# Antibody Fv design against a bacterial AMP-binding enzyme C-terminal domain-containing protein

Target sequence: MQLQVVEHQEPEISRTRDYLQTIHGVLNADVWTSGDKILARVEVNDWSILSDTDLRMACKKKLGAKLTPSLIMIERIIGERQRSAA

Starting Fv, numbered sequentially along each chain: VH: QVQLQQSAAELARPGASVKMSCKASGYTFAYKPIHWVKQRPGQGLEWIGYIYPKVDDAEYNQNFKDKTTLTADKSSSTAYMQLNSLTSEDSAVYYCARGGQLGSLDYWGQGTLVTVSA VL: DIVLTQSPASLAVSLGQRATISCRASESVSYERNKFLNWFQQTPGQPPKLLIYGASNLQSGVPARFSGSGSGTDFSLNIHPMEEDDTAMYFCQQGFLDPYTFGGGTKLEIK

This is the structural model for those sequences.
Amino acid sequence: MQLQVVEHQEPEISRTRDYLQTIHGVLNADVWTSGDKILARVEVNDWSILSDTDLRMACKKKLGAKLTPSLIMIERIIGERQRSAA
Amino acid sequence: QVQLQQSAAELARPGASVKMSCKASGYTFAYKPIHWVKQRPGQGLEWIGYIYPKVDDAEYNQNFKDKTTLTADKSSSTAYMQLNSLTSEDSAVYYCARGGQLGSLDYWGQGTLVTVSA
Amino acid sequence: DIVLTQSPASLAVSLGQRATISCRASESVSYERNKFLNWFQQTPGQPPKLLIYGASNLQSGVPARFSGSGSGTDFSLNIHPMEEDDTAMYFCQQGFLDPYTFGGGTKLEIK
């Protein structure tokens, strides 16, 4: 039985991922670094009006500028509530 | 019909401050950031930063952080930019633009010319 | 800062022919299918006008003779057929990382 103690990502950016996942409407968040920049991909409910600017400003307020992603890509998870006739 | 209407040209002296406006219409002002861009004659475009009216907070290009202040008034759907401690390097046209998809700037105001002279 | 290098700096194209403008980024402005490279037209005395967003998406109200392509660090704007009204400055812009940056511009005119 293996014991997993090693964090895959930098410990500080795990706080960013964890915080994003607490936000109402967020289903999942992936956060990583590219060079010295923090990037994120966030999946949200299809009813959510959250924007990338909403999430960046929330991170800035909660975690400070240093832990705020430079880029947040939002993916909306579309459910069966949508009909073919739009 | 998204429209951004900017305030009139400004003539100012070195060391002074000016404050310009960008009045938005045709969309819900609070939910889109308003970006500001500088264009000097014969020079390229420089991104200054943006104001996000929903939370009344801004992000700045480091080069403009001590030069500019970005604010918004949701009740009047108007964004403002103040330029401080003016020098001849601040003479330019300043545009406001709405943030769009994929980091774009989809609608632009007509620009406000600032001229700094003694 | 991500530097965007446009080429050529100036281009003259015969009416009806194809104009191609290149933009090279100092580092990638794409991630997977998301491309944060945008193209603007600016005629003298006017604000920039968005033509193409996300490398290849035509902005509403822009004629179909404008098209864009590319990914990563290399992008192109194409105008075909060239029309008189297309005489202007053209800029690429990245919105991938703060600060947003613009290319130095390409002056396009009728040959």
């Amino acid at each position: 039985m293996q014991l997993q103690v090693v964090e895959h990502q930098e410990p500080e950016i795990s706080r960013t991922r964890d915080y994003l996942q607490t936000i109402h409407g967020v289903l999942n968040a992936d956060v990583w670094t590219s060079g010295d920049k923090i990037l994120a991909r966030v999946e949200v409910n299809d009813w959510s009006i959250l924007s990338d600017t909403d999430l960046r400003m929330a991170c800035k307020k909660k975690l400070g500028a240093k832990l705020t992603p430079s880029l947040i890509m939002i993916e909306r998870i579309i459910g069966e509530r949508q009909r073919s006739a739009a | 019909q998204v429209q951004l209407q900017q305030s009139a040209a400004e003539l100012a002296r070195p060391g002074a401050s000016v404050k310009m406006s960008c009045k938005a219409s045709g969309y819900t002002f609070a939910y889109k950031p308003i970006h500001w861009v500088k264009q000097r004659p014969g020079q390229g475009l420089e991104w200054i930063g943006y104001i996000y009216p929903k939370v009344d907070d801004a992000e700045y290009n480091q080069n403009f952080k001590d030069k500019t202040t970005l604010t918004a008034d949701k009740s009047s759907s108007t964004a403002y930019m103040q330029l401080n401690s003016l020098t001849s390097e601040d003479s330019a046209v300043y545009y406001c633009a709405r943030g769009g998809q994929l980091g774009s700037l989809d609608y632009w105001g007509q620009g406000t010319l600032v001229t700094v002279s003694a | 800062d991500i530097v965007l290098t446009q080429s050529p700096a100036s281009l003259a194209v015969s009416l009806g022919q194809r104009a191609t403008i290149s933009c090279r980024a100092s580092e990638s402005v794409s991630y997977e299918r998301n491309k944060f490279l945008n193209w603007f037209q600016q005629t003298p005395g006017q604000p920039p006008k968005l033509l193409i967003y996300g490398a290849s998406n035509l902005q509403s109200g822009v004629p179909a003779r404008f098209s864009g392509s590319g990914s990563g660090t290399d992008f192109s704007l194409n105008i075909h057929p060239m029309e008189e009204d297309d005489t202007a400055m053209y800029f690429c812009q990245q919105g991938f990382l703060d600060p947003y940056t613009f290319g130095g511009g390409t002056k396009l005119e009728i040959k």

All structures and effects described here are computed predictions that have not been checked by experiment.

## Light CDR1 and the heavy-chain contact with target K60

Note: light N34F is expected to strengthen the complex with the target greatly. In CDR1, light N34 rests against target M73, and phenylalanine keeps that contact while reaching target E75. The ring probably covers this strand better than a small polar amide does. This candidate becomes the baseline.

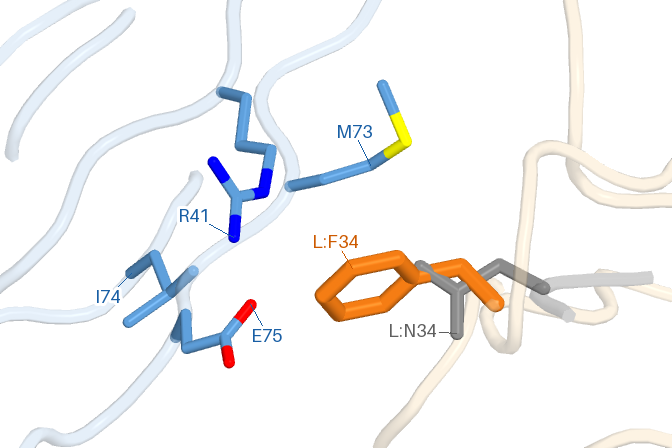
Light N34F near target R41, M73 and E75, with the old side chain in gray, the new one in orange and target residues in blue. Here and below, any dashes link polar atoms that lie close in one sampled model; the text follows the consensus of the predictions, so the two can differ.

The heavy D57S change seems to hurt predicted binding badly. In CDR2, heavy D57 touches target M57 and forms a salt bridge with target K60. Serine keeps only the methionine contact, and heavy A58 also loses its backbone hydrogen bond to that lysine. Losing both polar links without compensation likely explains the drop, and the baseline stands.

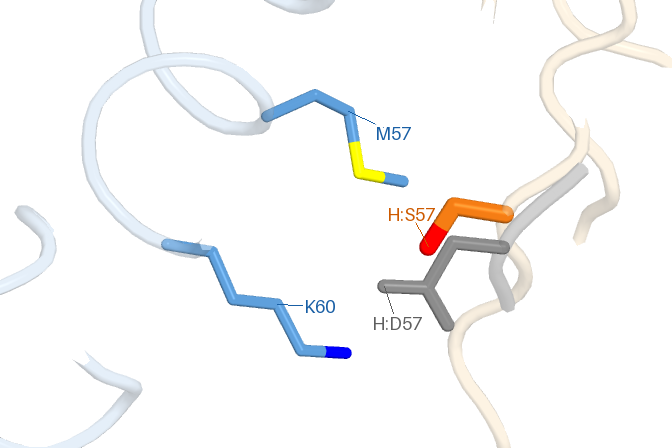
Heavy D57S beside target M57 and K60.

Once heavy K32I and heavy D57S are in the sequence, predicted affinity is far lower. Heavy K32, in CDR1, has no steady partner in the baseline, and this candidate cannot be placed reliably on the target. Adding isoleucine evidently does not make up for removing the aspartate, so the pair is dropped.

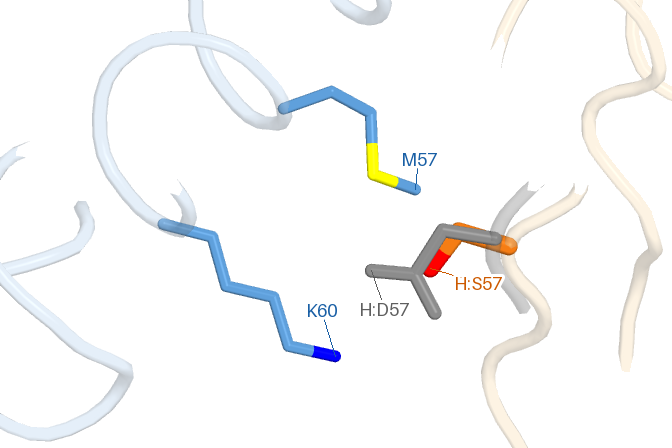
Heavy D57S, one of this candidate's replacements, with target M57 and K60.

Note: light F34P is expected to weaken the complex severely. The ring lying over target M73 and E75 is gone, and no dependable binding arrangement emerges. Proline offers less surface and may also distort the loop by restricting its backbone. The baseline keeps phenylalanine.

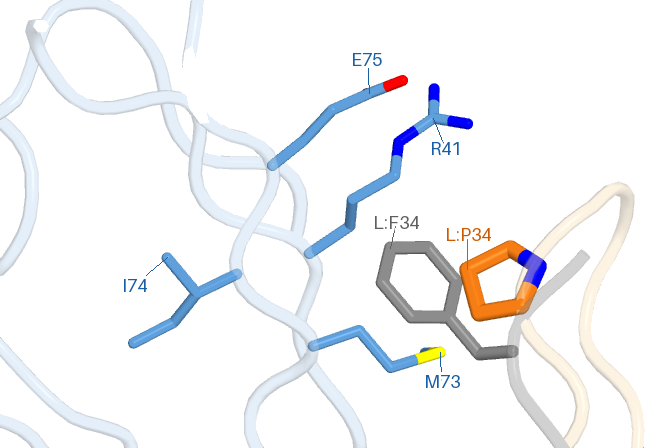
Light F34P near target R41, M73 and E75.

## Aromatic contacts with the target's strands and helix

The combined light Y31L, G95V and F96V change seems to hurt modelled binding greatly. In the baseline, light Y31 lies against target W32 and M73. In CDR3, light F96 meets target L71, which light G95 only grazes. The candidate has no reliable fit and is set aside. Removing two rings or crowding the glycine site could be responsible, but the effects cannot be separated.

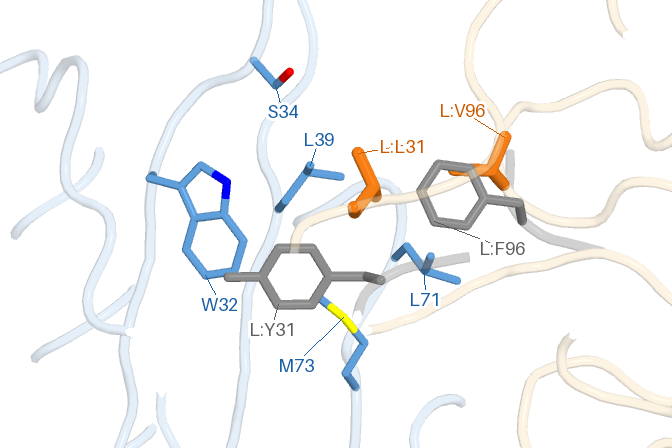
Light Y31L and F96V with target W32, L39, L71 and M73.

Once heavy Y50F is in the sequence, affinity is predicted to be lower. Both rings sit against target T53 and M57 from CDR2. The candidate even gains a contact between heavy Y31 and target I49, and a salt bridge between heavy E59 and target R56. The hydroxyl appears to matter, though the contacts do not show why. Tyrosine stays.

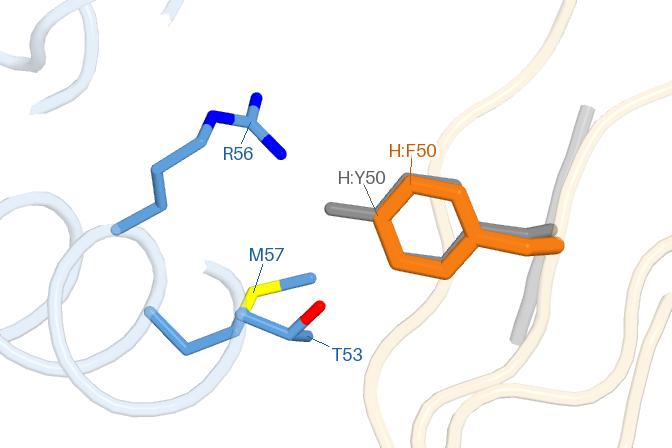
Heavy Y50F beside target T53, R56 and M57.

Note: heavy Y50W is expected to weaken the complex sharply. Tryptophan also meets target T53 and M57, and heavy E59 again pairs with target R56, but light F34 loses touch with target E75. The bulkier ring may disturb how the Fv sits across the helix and strands. The baseline is unchanged.

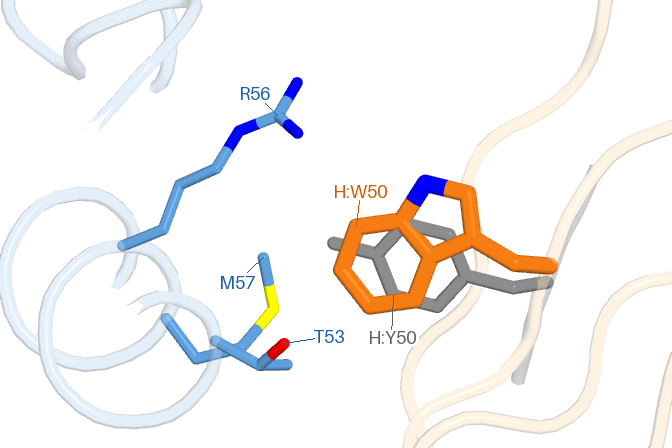
Heavy Y50W beside target T53, R56 and M57.

The heavy Y52V plus light F96R change seems to hurt predicted binding a great deal. Heavy Y52, in CDR2, covers target T53, D54 and M57 and hydrogen-bonds to the aspartate, while light F96 contacts target L71. The candidate's placement is uncertain, and it is not kept. Valine lacks tyrosine's reach and arginine is a poor partner for leucine, so either could contribute.

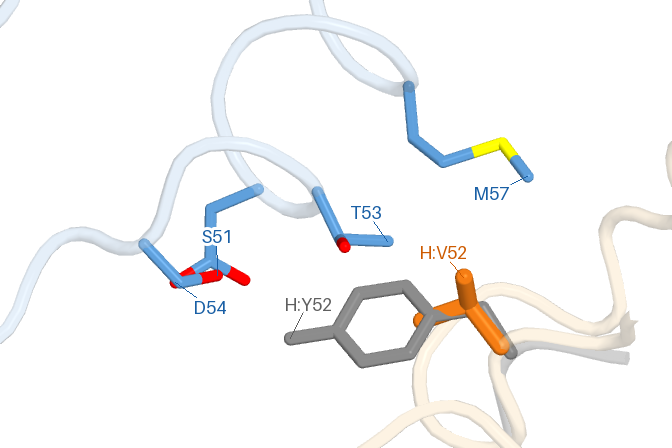
Heavy Y52V, overlaid on the baseline's pose, with target S51, T53, D54 and M57.

## Heavy-chain loops along the target helix

Once heavy K32I, P33T and D57S are in the sequence, predicted affinity is higher. In CDR1, heavy P33 only brushes target T53, whereas threonine hydrogen-bonds to target T53 and D54, including a backbone bond to the latter. Heavy I32 settles against target I49 and D54, where lysine had no steady contact. The Fv shifts, bringing heavy Y27 onto target I49 and letting heavy H35 hydrogen-bond to target T53.

There are costs. Heavy S57 barely reaches target M57 and lacks the salt bridge to target K60. Heavy Y52 loses its contact with target T53, and both it and heavy K54 lose their polar links to target D54.

Heavy K32I and D57S fare badly as a pair, so heavy P33T makes the difference in this background. Threonine supplies a hydroxyl and a backbone NH that proline lacks, which probably supports the new arrangement. All three replacements enter the baseline.

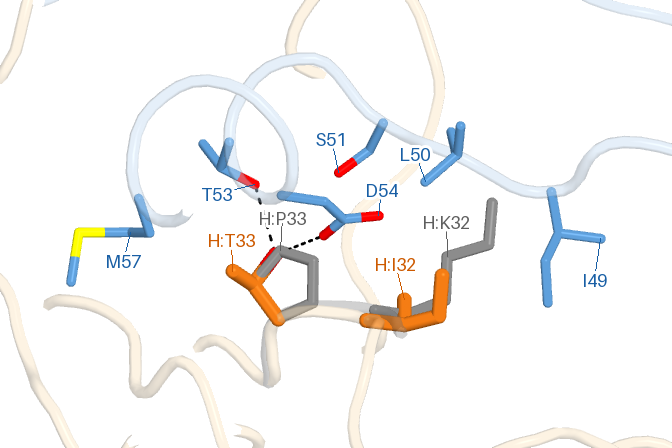
Heavy P33T and K32I near target I49, T53 and D54, with the previous binder overlaid on the new pose.

Note: heavy V55S with heavy L102G is expected to strengthen the complex. In CDR2, serine keeps valine's contact with target K61. In CDR3, heavy positions 102 and 103 both lose backbone hydrogen bonds to target D52, leaving the new glycine without a steady partner, while heavy I32 gains contact with target L50. Smaller side chains may let the loops settle, but the contacts do not clearly explain the gain or assign it to either replacement. Both are carried forward.

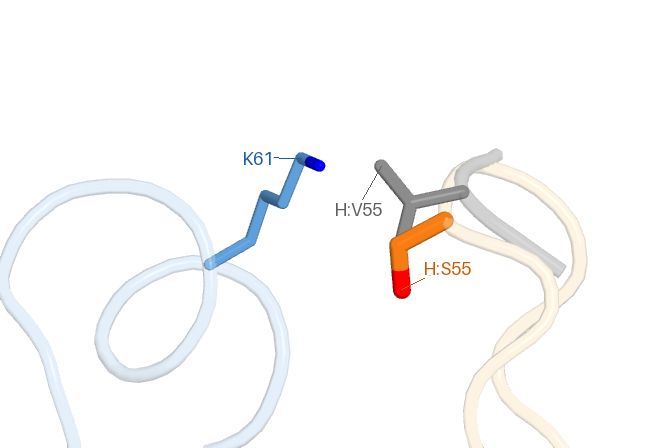
Heavy V55S beside target K61.

## Around target R56, R41 and K61

The heavy Y31R plus light D98W change seems to hurt computed binding severely. Heavy Y31, in CDR1, only skims target L50 and D54, whereas light D98, in CDR3, forms a salt bridge with target R56. No trustworthy complex emerges, and the baseline stands. Loss of the charge pair is a plausible cause, though the added arginine may share the blame.

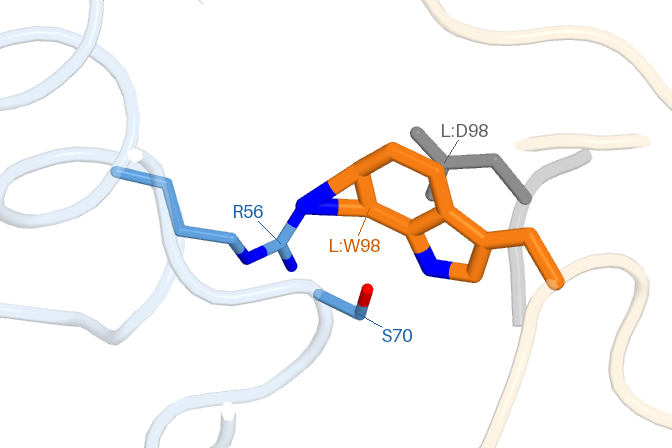
Light D98W near target R56 and S70.

Once light R33E is in the sequence, predicted affinity is about the same. In CDR1, light R33 pairs with target E75 but sits close to the like charge of target R41. Glutamate pairs with target R41 instead. With both charges nearby, one salt bridge apparently substitutes for the other. The baseline retains arginine.

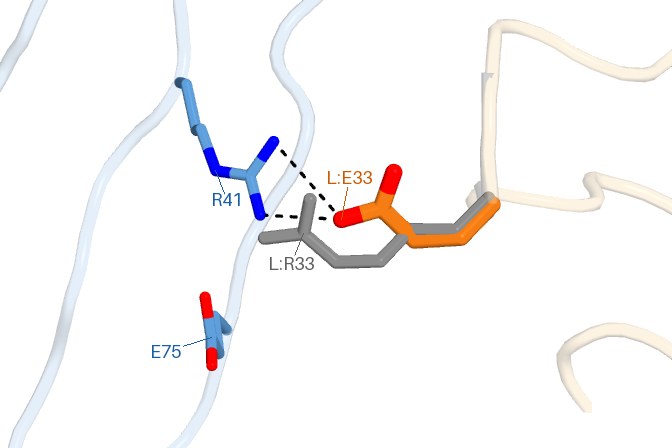
Light R33E with target R41 and E75.

Note: heavy S57K, light F34Y and light L97P together are expected to weaken the complex greatly. In the baseline, light F34 now lies against target R41 and M73, while heavy S57 and light L97 make glancing contacts with target M57 and K37, respectively. The candidate cannot be positioned with confidence and is dropped. A lysine near target K60, an extra hydroxyl on a packed ring or a proline in light CDR3 could each be unfavorable.

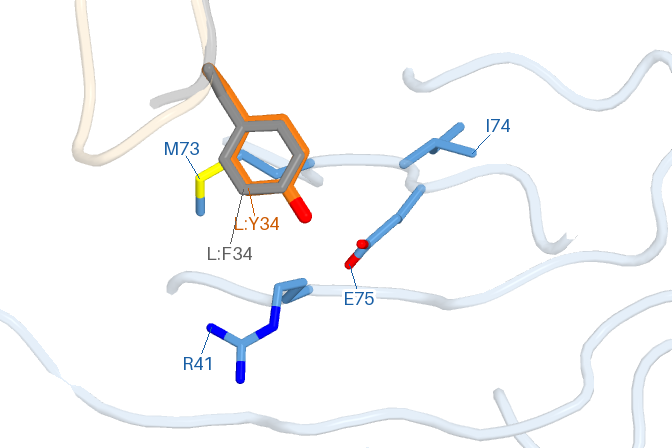
Light F34Y, overlaid on the baseline's pose, with target R41, M73 and E75.

The heavy S55D change seems to do essentially nothing to predicted binding. Aspartate touches target K61 just as serine does, but forms no salt bridge, which may be why the opposite charge brings no benefit. Serine stays.

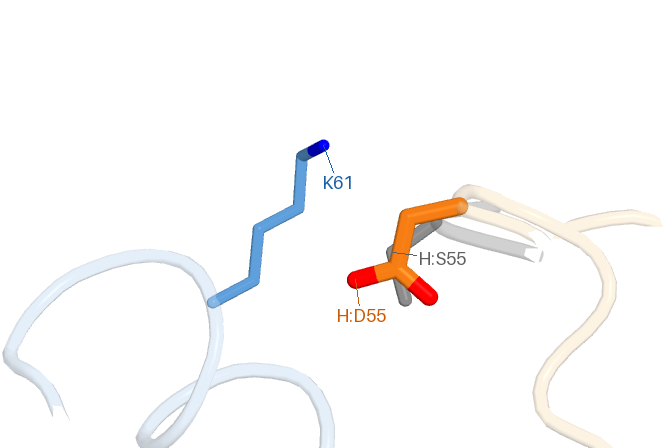
Heavy S55D beside target K61.

## Tyrosines in the CDR1 loops and heavy CDR2

Once heavy Y52P and light Y31V are in the sequence, affinity is expected to be much lower. In the baseline, heavy Y52 rests on target M57 and A58. Light Y31 hydrogen-bonds to target W32 and nestles among target W32, L39 and M73. The candidate finds no convincing fit and is discarded. It removes a ring from both the helix and strand contacts, and either loss could matter.

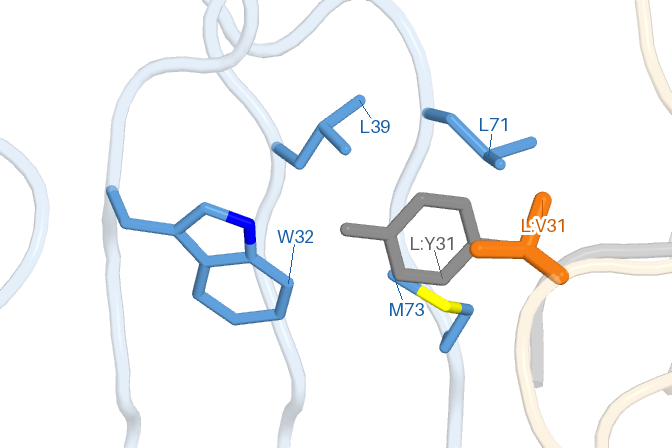
Light Y31V, overlaid on the baseline's pose, with target W32, L39, L71 and M73.

Note: heavy Y31H is expected to leave the strength of the complex about unchanged. Tyrosine grazes target L50 and D54, histidine grazes only the latter, and heavy I32 loses its contact with target L50. Such marginal contacts probably contribute little, and the baseline keeps tyrosine.

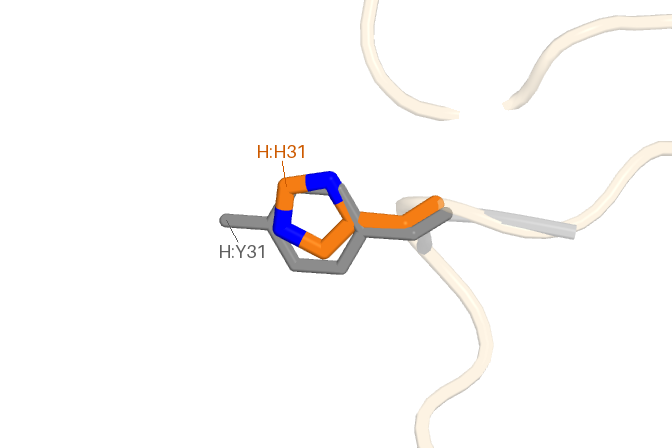
Heavy Y31H, with no target residue close enough to be drawn.

## The whole interface

The best design combines light N34F with heavy K32I, P33T, V55S, D57S and L102G, and is predicted to bind far better than the starting Fv.

Final sequence: VH: QVQLQQSAAELARPGASVKMSCKASGYTFAYITIHWVKQRPGQGLEWIGYIYPKSDSAEYNQNFKDKTTLTADKSSSTAYMQLNSLTSEDSAVYYCARGGQGGSLDYWGQGTLVTVSA VL: DIVLTQSPASLAVSLGQRATISCRASESVSYERFKFLNWFQQTPGQPPKLLIYGASNLQSGVPARFSGSGSGTDFSLNIHPMEEDDTAMYFCQQGFLDPYTFGGGTKLEIK

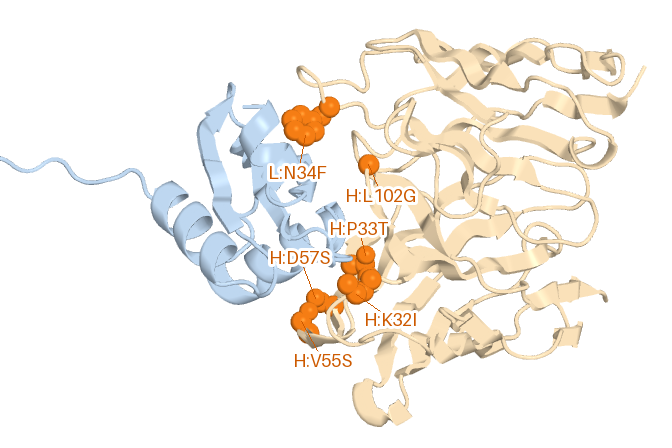
The final complex, with the target in pale blue, the binder in pale orange and side chains that differ from the start as orange spheres.

On the target's strands, the predictions favor aromatic side chains: light Y31 against target W32, L39 and M73, light F34 over target R41 and M73, and light F36 and F96 around target L71.

Along the helix, they favor a small hydrogen-bonding residue, heavy T33, facing target T53 and D54. It is supported by heavy H35 at target T53, heavy Y27 and I32 at target I49, and heavy Y50 and Y52 at target M57. The acidic heavy E59 and light D98 pair with target K60 and R56, respectively.

The predictions tolerate either charge at light 33, serine or aspartate at heavy 55, and histidine at heavy 31. They disfavor proline at light 34, phenylalanine or tryptophan at heavy 50, and heavy D57S without the remodelled heavy CDR1. Combinations that remove interface rings or light D98 also fare poorly, although the share of each replacement is unresolved.